# Reshaping a nanobody's interface with a PRC-barrel protein

The target is a PRC-barrel domain-containing protein from Bacillaceae.

Target sequence: MKFSDAQQKEVIEATSGQLLGYIVDAEIDKDTGFITSFIVEAQGSYPAFFNKKSETKKIAVQNIAIIGKDVIIVSKNTL

Starting nanobody, numbered sequentially along the chain: QVQLVESGGALVQPGGSLRLSCAASGFTSGNGNMRWYRQAPGKEREWVATIFVSDGMLAYEDSVKGRFTISRDDARNTVYLQMNSLKPEDTAVYYCAKPLYDRGSGRWYTSWGQGTQVTVSS

The predicted pose of the binder on its target:
Amino acid sequence: MKFSDAQQKEVIEATSGQLLGYIVDAEIDKDTGFITSFIVEAQGSYPAFFNKKSETKKIAVQNIAIIGKDVIIVSKNTL
Amino acid sequence: QVQLVESGGALVQPGGSLRLSCAASGFTSGNGNMRWYRQAPGKEREWVATIFVSDGMLAYEDSVKGRFTISRDDARNTVYLQMNSLKPEDTAVYYCAKPLYDRGSGRWYTSWGQGTQVTVSS
Repeated sequence: MKFSDAQQKEVIEATSGQLLGYIVDAEIDKDTGFITSFIVEAQGSYPAFFNKKSETKKIAVQNIAIIGKDVIIVSKNTL
Repeated sequence: QVQLVESGGALVQPGGSLRLSCAASGFTSGNGNMRWYRQAPGKEREWVATIFVSDGMLAYEDSVKGRFTISRDDARNTVYLQMNSLKPEDTAVYYCAKPLYDRGSGRWYTSWGQGTQVTVSS
């Protein structure tokens, strides 16, 4: 799966089913080259007005439970 | 470009039922997912239900689970919210929402309908 493919998926909290947002960046362990976390941006009601950056959350890759076609489901995501 | 139109909101008695509709029109550049939200007076907008069309999954907020059902008409690009056993605390403006991709900014955003009022009162 390409990183751009992951960016096309909704990041969903498993317990509530609530939308956390979309992947905008990743953290990489420089020693191994592995992605360790995704940076997920919560969505507002734009692009109607402004490009100001929204709230972001870091989601550890180990908390990903399911990768679906249009979703990424995460557990214990409030870290 | 994408237009979402909710309908079906009404005044009903406690224990009653309503079916809300959300018709989507125009070009869509996102995924097949659709959501219902609601906003009661003086409260923040809260998520109610999601249909994950391509993944064949449904999700509901705990307080509506077992009473509300989200569904989609495959032929008409319309999503429904069947609301049963309605309670006064379900009184809110109900919005449908669809994720869209903005190619200009490379970012996702939510497109909202204008809302439909549901009032549950004796």

All structures and outcomes here are computed predictions, with no experiment behind them.

## 1. N33->Y

The starting design is the first incumbent, the design to beat. How does N33->Y in its CDR1 fare?

Result: The mutant is a far poorer predicted binder. N33 rests against the target's E10 and hydrogen-bonds to it, whereas the tyrosine version cannot be placed reliably on the target. A short amide suits a nearby carboxylate, and the bulky ring probably does not fit the same space.

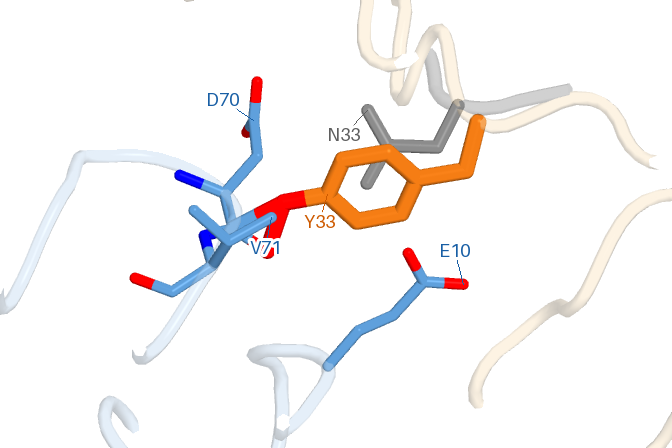
N33->Y is shown near target E10, D70 and V71, with the old side chain gray, the new one orange and target residues blue. These views use one predicted model apiece and draw its polar contacts as dashes; the discussion ignores those that don't recur across predictions.

## 2. S54->D

What happens when S54->D puts an acid in the nanobody's CDR2?

Result: This gives a poorer predicted binder. The serine touches target K69 and hydrogen-bonds to target D70. With aspartate, the binding arrangement becomes uncertain. A plausible cause is that a hydrogen-bond donor has given way to a negative charge facing another acid.

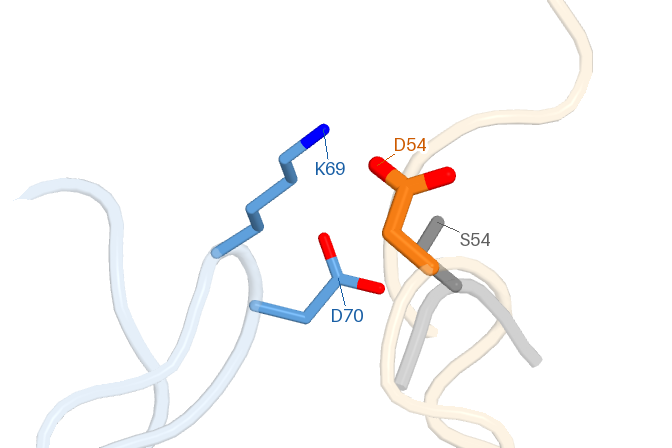
S54->D is shown beside target K69 and D70.

## 3. D55->M

Does removing an acid from CDR2 with D55->M help?

Result: No, the mutant is a poorer predicted binder. D55 lies close to the like charge of target D70, but it also fits against target G68, K69 and V71 and hydrogen-bonds to the backbone of K69 and D70. Methionine yields no dependable complex, suggesting that those backbone bonds are worth more than relief from repulsion.

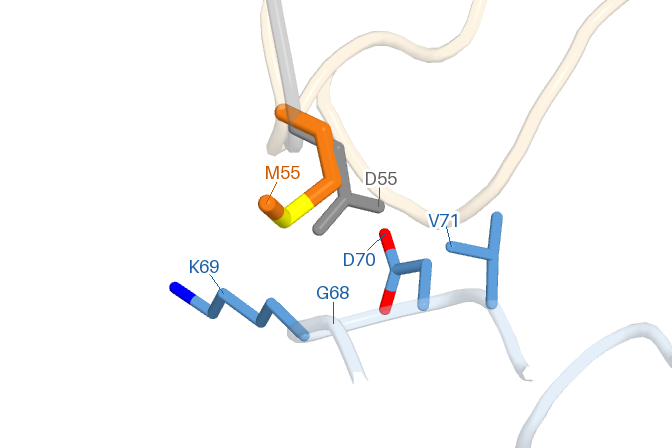
D55->M is laid onto the earlier design's pose, beside target G68, K69, D70 and V71.

## 4. G32->S and P99->L

How do G32->S in CDR1 and P99->L in CDR3 work together?

Result: The pair makes a better predicted binder and becomes the incumbent. P99 only grazes target E10 and Y22, while leucine settles against both and reaches target L19 and Q43. Binder N31 also gains a hydrogen bond to E10. Position 32 skims target D70 before and after, so fuller packing by leucine is a reasonable explanation, though neither change is tested alone.

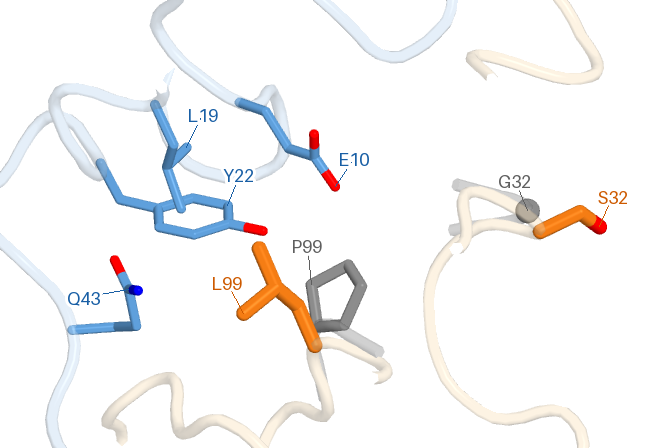
P99->L and G32->S are shown with target E10, L19, Y22 and Q43.

## 5. W108->K

What does W108->K, a charged chain in place of a CDR3 ring, do?

Result: A poorer predicted binder emerges. W108 lies against target Q8 and Y22, and the lysine mutant has no clear placement. A thin, flexible chain probably cannot replace the broad face that tryptophan offers these residues.

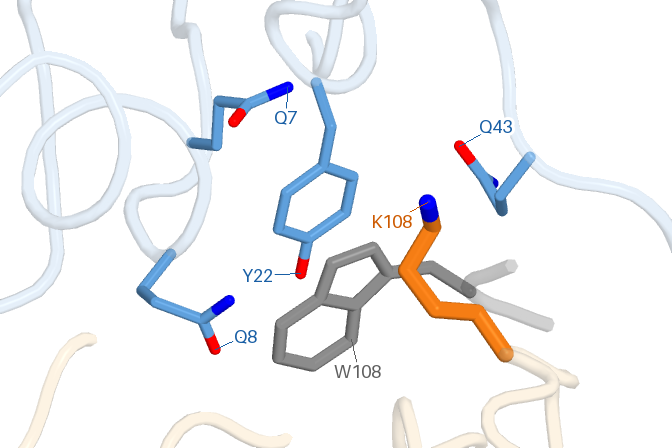
W108->K is laid onto the earlier design's pose, near target Q7, Q8, Y22 and Q43.

## 6. D55->H and W108->Y

How does the design respond to D55->H in CDR2 with W108->Y in CDR3?

Result: It becomes a much poorer predicted binder. In the incumbent, D55 bonds to the backbone of target K69 and D70, and W108 covers target Q8 and Y22. The mutant's contacts are too uncertain to read. Histidine may fit that backbone badly and tyrosine may cover less surface, but their effects cannot be separated.

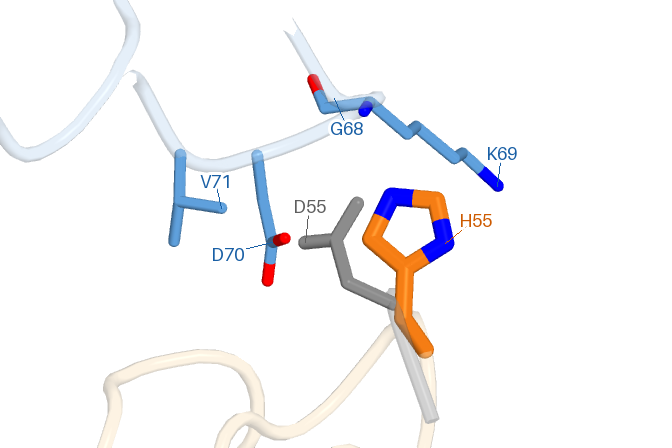
D55->H is shown with target G68, K69, D70 and V71.

## 7. S32->R and N33->K

What comes of adding positive charge to CDR1 through S32->R and N33->K?

Result: The mutant is a far poorer predicted binder, with no trustworthy bound structure. S32 brushes target D70 and N33 hydrogen-bonds to target E10, so basic residues might seem a natural match. Opposite charges still need room and suitable geometry, which one or both of these long chains may lack.

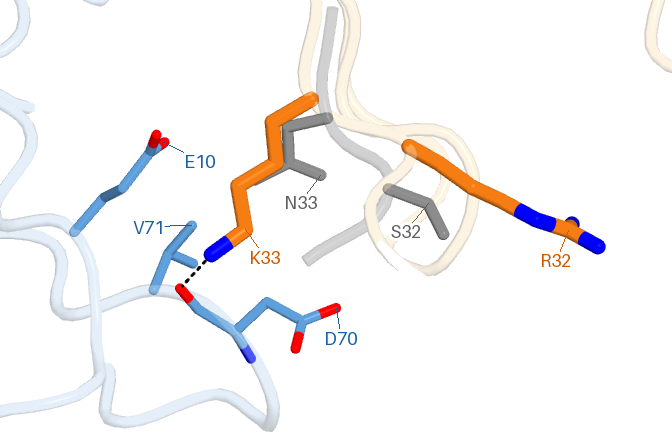
N33->K and S32->R are shown near target E10, D70 and V71.

## 8. D55->E

Does lengthening the CDR2 acid with D55->E matter?

Result: Yes, it leaves a poorer predicted binder. Glutamate keeps the hydrogen bonds to the backbone of target K69 and D70 and adds one to that of V71. Its packing shifts from K69 to D70, whose like charge remains close. These contacts do not clearly explain the decline, though the shorter aspartate may fit with less strain.

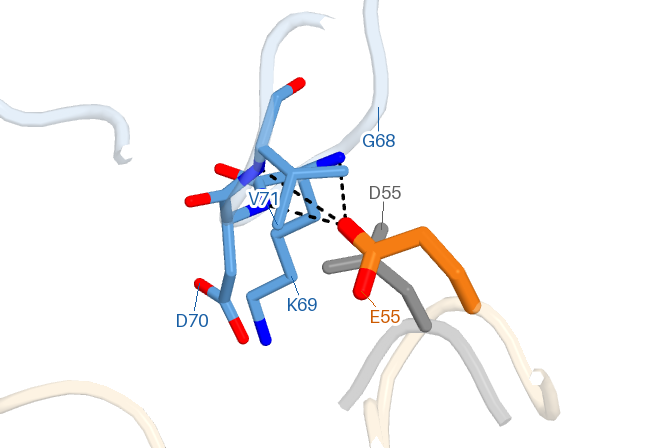
D55->E is shown against target G68, K69, D70 and V71.

## 9. L99->I

What is the effect of swapping isomers in CDR3 with L99->I?

Result: The mutant is a better predicted binder and takes over as incumbent. Isoleucine keeps leucine's contact with target L19 and Y22 but gives up E10 and Q43. Meanwhile, binder W108 reaches target Q43, binder Y109 meets target F49, and binder W112 hydrogen-bonds to target S45. Branching nearer the backbone may help the surrounding loop settle.

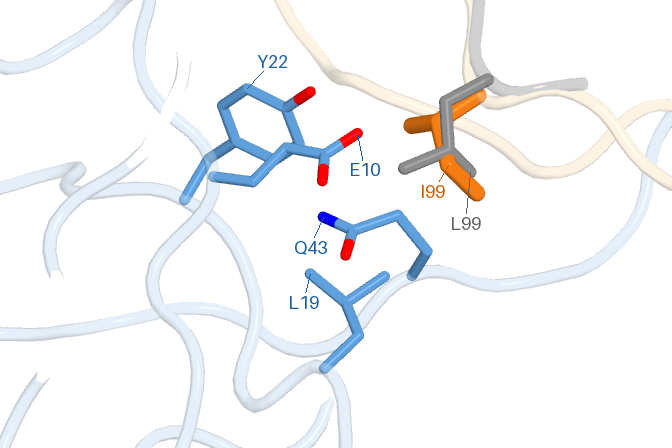
L99->I is shown among target E10, L19, Y22 and Q43.

## 10. S54->N and D55->Q

How do neighboring amides, S54->N and D55->Q, serve in CDR2?

Result: Together they give a poorer predicted binder. N54 keeps serine's hydrogen bond to target D70, but Q55 loses aspartate's backbone bonds and touches only target V71. Binder N31, R35 and W47 lose packing against target D70, L19 and S16, respectively. New hydrogen bonds, from the backbone of binder S32 to target D70 and from binder T110 to target Q43, apparently do not compensate.

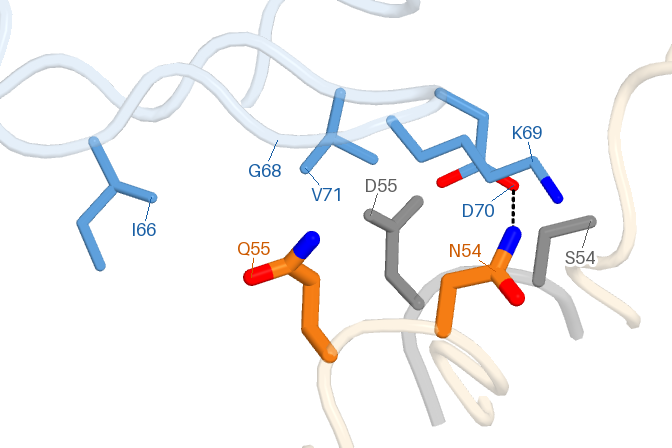
D55->Q and S54->N are shown with target I66, G68, K69, D70 and V71.

## 11. F52->L and Y109->K

What follows when F52->L in CDR2 and Y109->K in CDR3 each remove a ring?

Result: This is a far poorer predicted binder, and its position on the target is unresolved. In the incumbent, F52 sits on target I12 and V71, while Y109 leans on target Y46 and F49. A smaller chain or a charge could weaken these largely nonpolar contacts, and either change or both may be responsible.

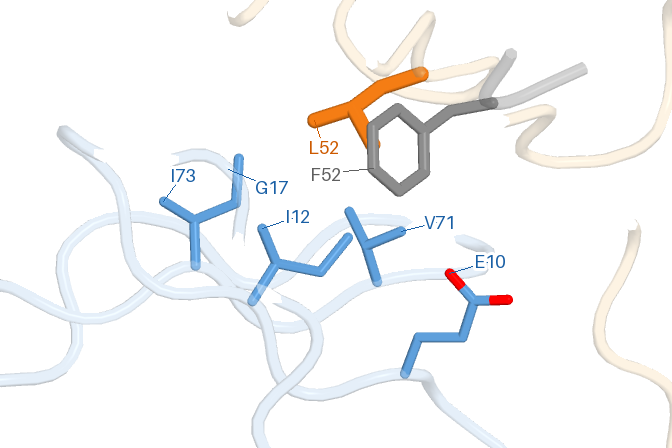
F52->L is shown with target E10, I12, G17, V71 and I73.

## 12. W108->M

How does a flexible nonpolar chain do in CDR3, with W108->M?

Result: Methionine makes a poorer predicted binder. Tryptophan spans target Q8, Y22 and Q43, whereas methionine retains only Y22. Binder Y109 also loses touch with target F49. As with lysine here, the missing ingredient seems to be the breadth of the ring.

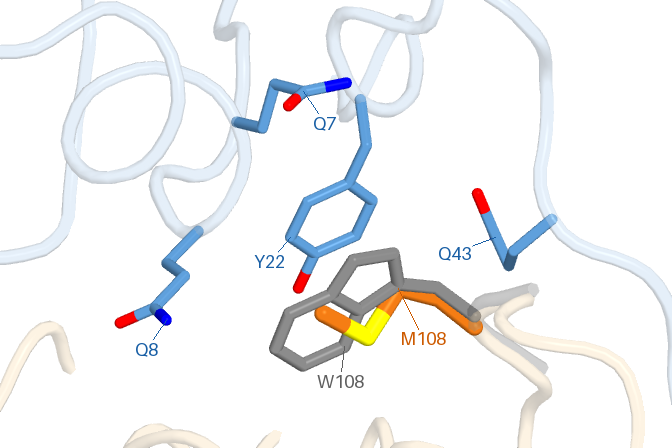
W108->M is shown beside target Q7, Q8, Y22 and Q43.

## 13. D55->Y

What about an aromatic residue in CDR2, through D55->Y?

Result: The mutant is a much poorer predicted binder, and no convincing complex is modelled. Tyrosine probably crowds the target's G68 to D70 loop and cannot reproduce aspartate's bonds to its backbone. Along with methionine and glutamate, it points to a need for a short hydrogen-bond acceptor.

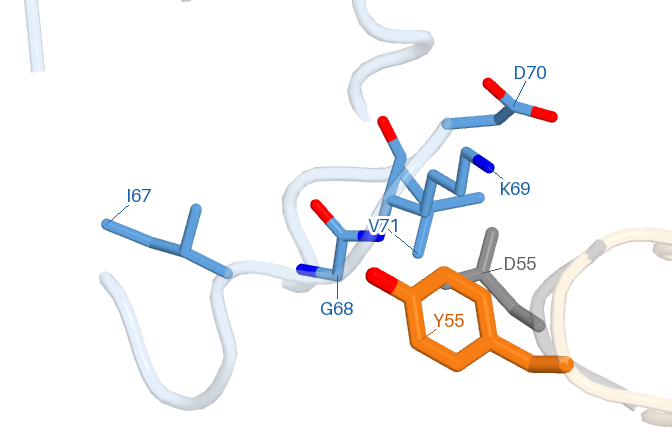
D55->Y is laid onto the earlier design's pose, near target I67, G68, K69, D70 and V71.

## 14. R35->W and M57->F

How do the added rings of R35->W in CDR1 and M57->F in CDR2 fare?

Result: They produce a far poorer predicted binder. R35 forms a salt bridge with target E10 and touches target L19, while M57 rests on target I73. The mutant has no well-defined binding mode. Tryptophan cannot keep the salt bridge, but crowding by phenylalanine could also contribute.

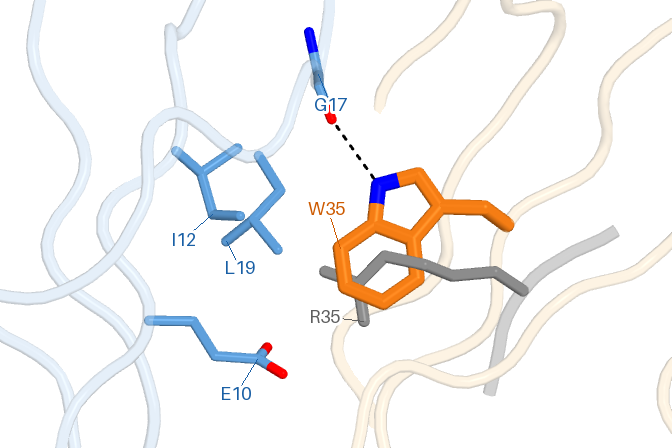
R35->W is shown with target E10, I12, G17 and L19.

## 15. R35->H

Can histidine stand in for arginine in CDR1, with R35->H alone?

Result: No, this too is a far poorer predicted binder, whose contacts cannot be assigned with confidence. Histidine is shorter and mostly uncharged at neutral pH, so it probably cannot preserve arginine's salt bridge with target E10. This single change isolates the importance of binder R35.

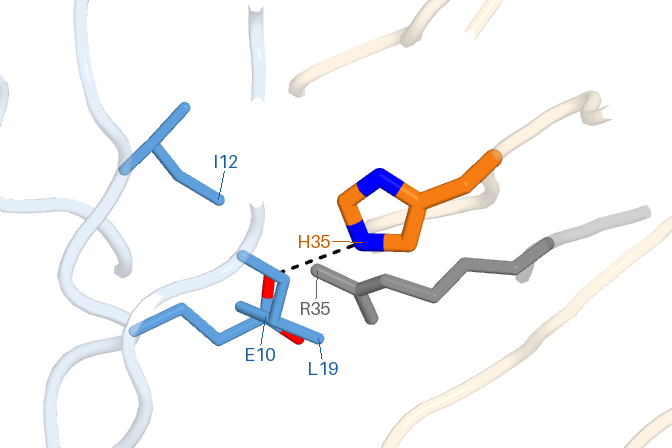
R35->H is shown near target E10, I12 and L19.

## 16. Y109->F and T110->F

What do adjacent phenylalanines, Y109->F and T110->F, do in CDR3?

Result: The mutant is a better predicted binder, and both changes pass into the incumbent. Binder residue 109 shifts from target Y46 and F49 to A48. T110 pairs its backbone with those of target G44 and Y46; F110 keeps the G44 bond and adds packing against target Q43. Binder R35 loses contact with target L19. The added nonpolar surface may outweigh the losses, but neither change can take sole credit.

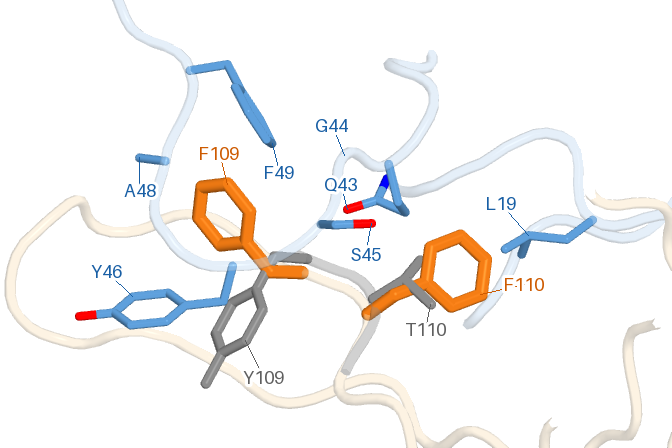
T110->F and Y109->F are shown with target L19, Q43, G44, S45, Y46, A48 and F49.

## 17. I99->D

How does I99->D, a small acid in CDR3, compare with the incumbent?

Result: It is a far poorer predicted binder. Isoleucine nestles against target L19 and Y22, while the aspartate mutant finds no reliable fit. Burying a charge against those side chains is likely costly, which agrees with leucine and isoleucine both being accommodated here.

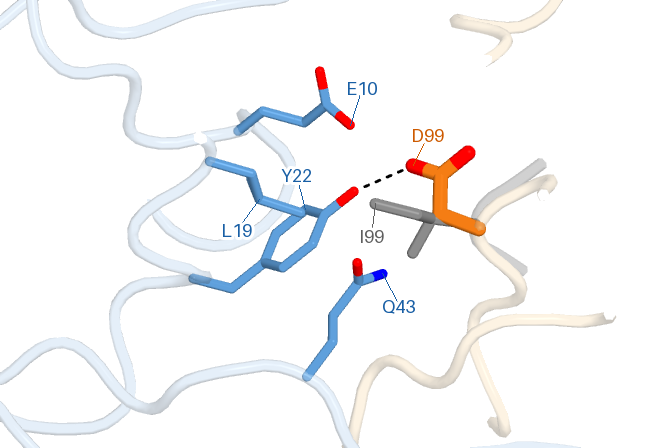
I99->D is shown among target E10, L19, Y22 and Q43.

## 18. S54->R

What happens when S54->R brings a positive charge to the nanobody's CDR2?

Result: Arginine gives a better predicted binder and a new incumbent. It keeps serine's contact with target K69, lies along target D70, and replaces the hydrogen bond to D70 with a salt bridge. Since aspartate here has the opposite effect, charge complementarity is a likely explanation.

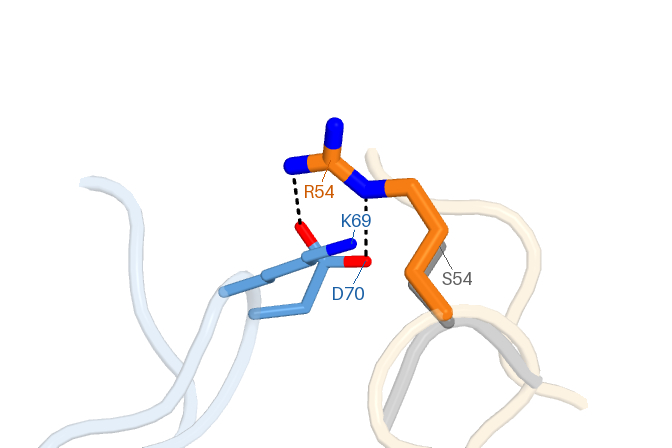
S54->R is shown beside target K69 and D70.

## The overall best design

The last incumbent ranks highest and is a far better predicted binder than the start. It carries G32->S, S54->R, P99->I, Y109->F and T110->F, and its interface is modelled with confidence.

Final sequence: QVQLVESGGALVQPGGSLRLSCAASGFTSGNSNMRWYRQAPGKEREWVATIFVRDGMLAYEDSVKGRFTISRDDARNTVYLQMNSLKPEDTAVYYCAKILYDRGSGRWFFSWGQGTQVTVSS

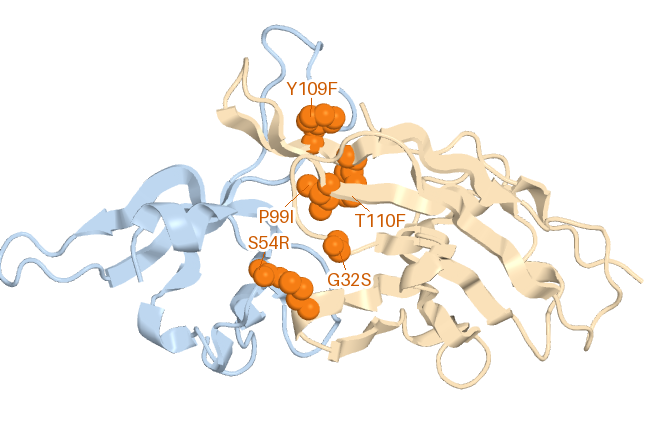
The whole final complex is shown with the target pale blue, the binder pale orange and the side chains that differ from the start as orange spheres.

## What this target wants from a binder

The predictions favor closely fitted polar partners for the target's acids. Target E10 takes a salt bridge from binder R35 and hydrogen bonds from the short amides of binder N31 and N33. Target D70 pairs with binder R54, and target E41 with binder R107. At binder position 55, aspartate is favored over every replacement tried, probably because it fits the backbone of target K69 and D70.

Around these bonds, the predictions favor nonpolar side chains of particular shapes: isoleucine at binder 99 against target L19 and Y22, a broad tryptophan at 108 across target Q8, Y22 and Q43, and the phenylalanine pair at 109 and 110, with F110 meeting target L19 and Q43 in the final complex. Binder F52 and M57 cover target I12, V71 and I73. From the framework, W47 touches target S16 and G17, and W112 bonds to target S45.

The predictions argue against bulky residues at binder 33, losing arginine at 35, an acid at 54 or 99, longer side chains at 55 and narrow, flexible ones at 108.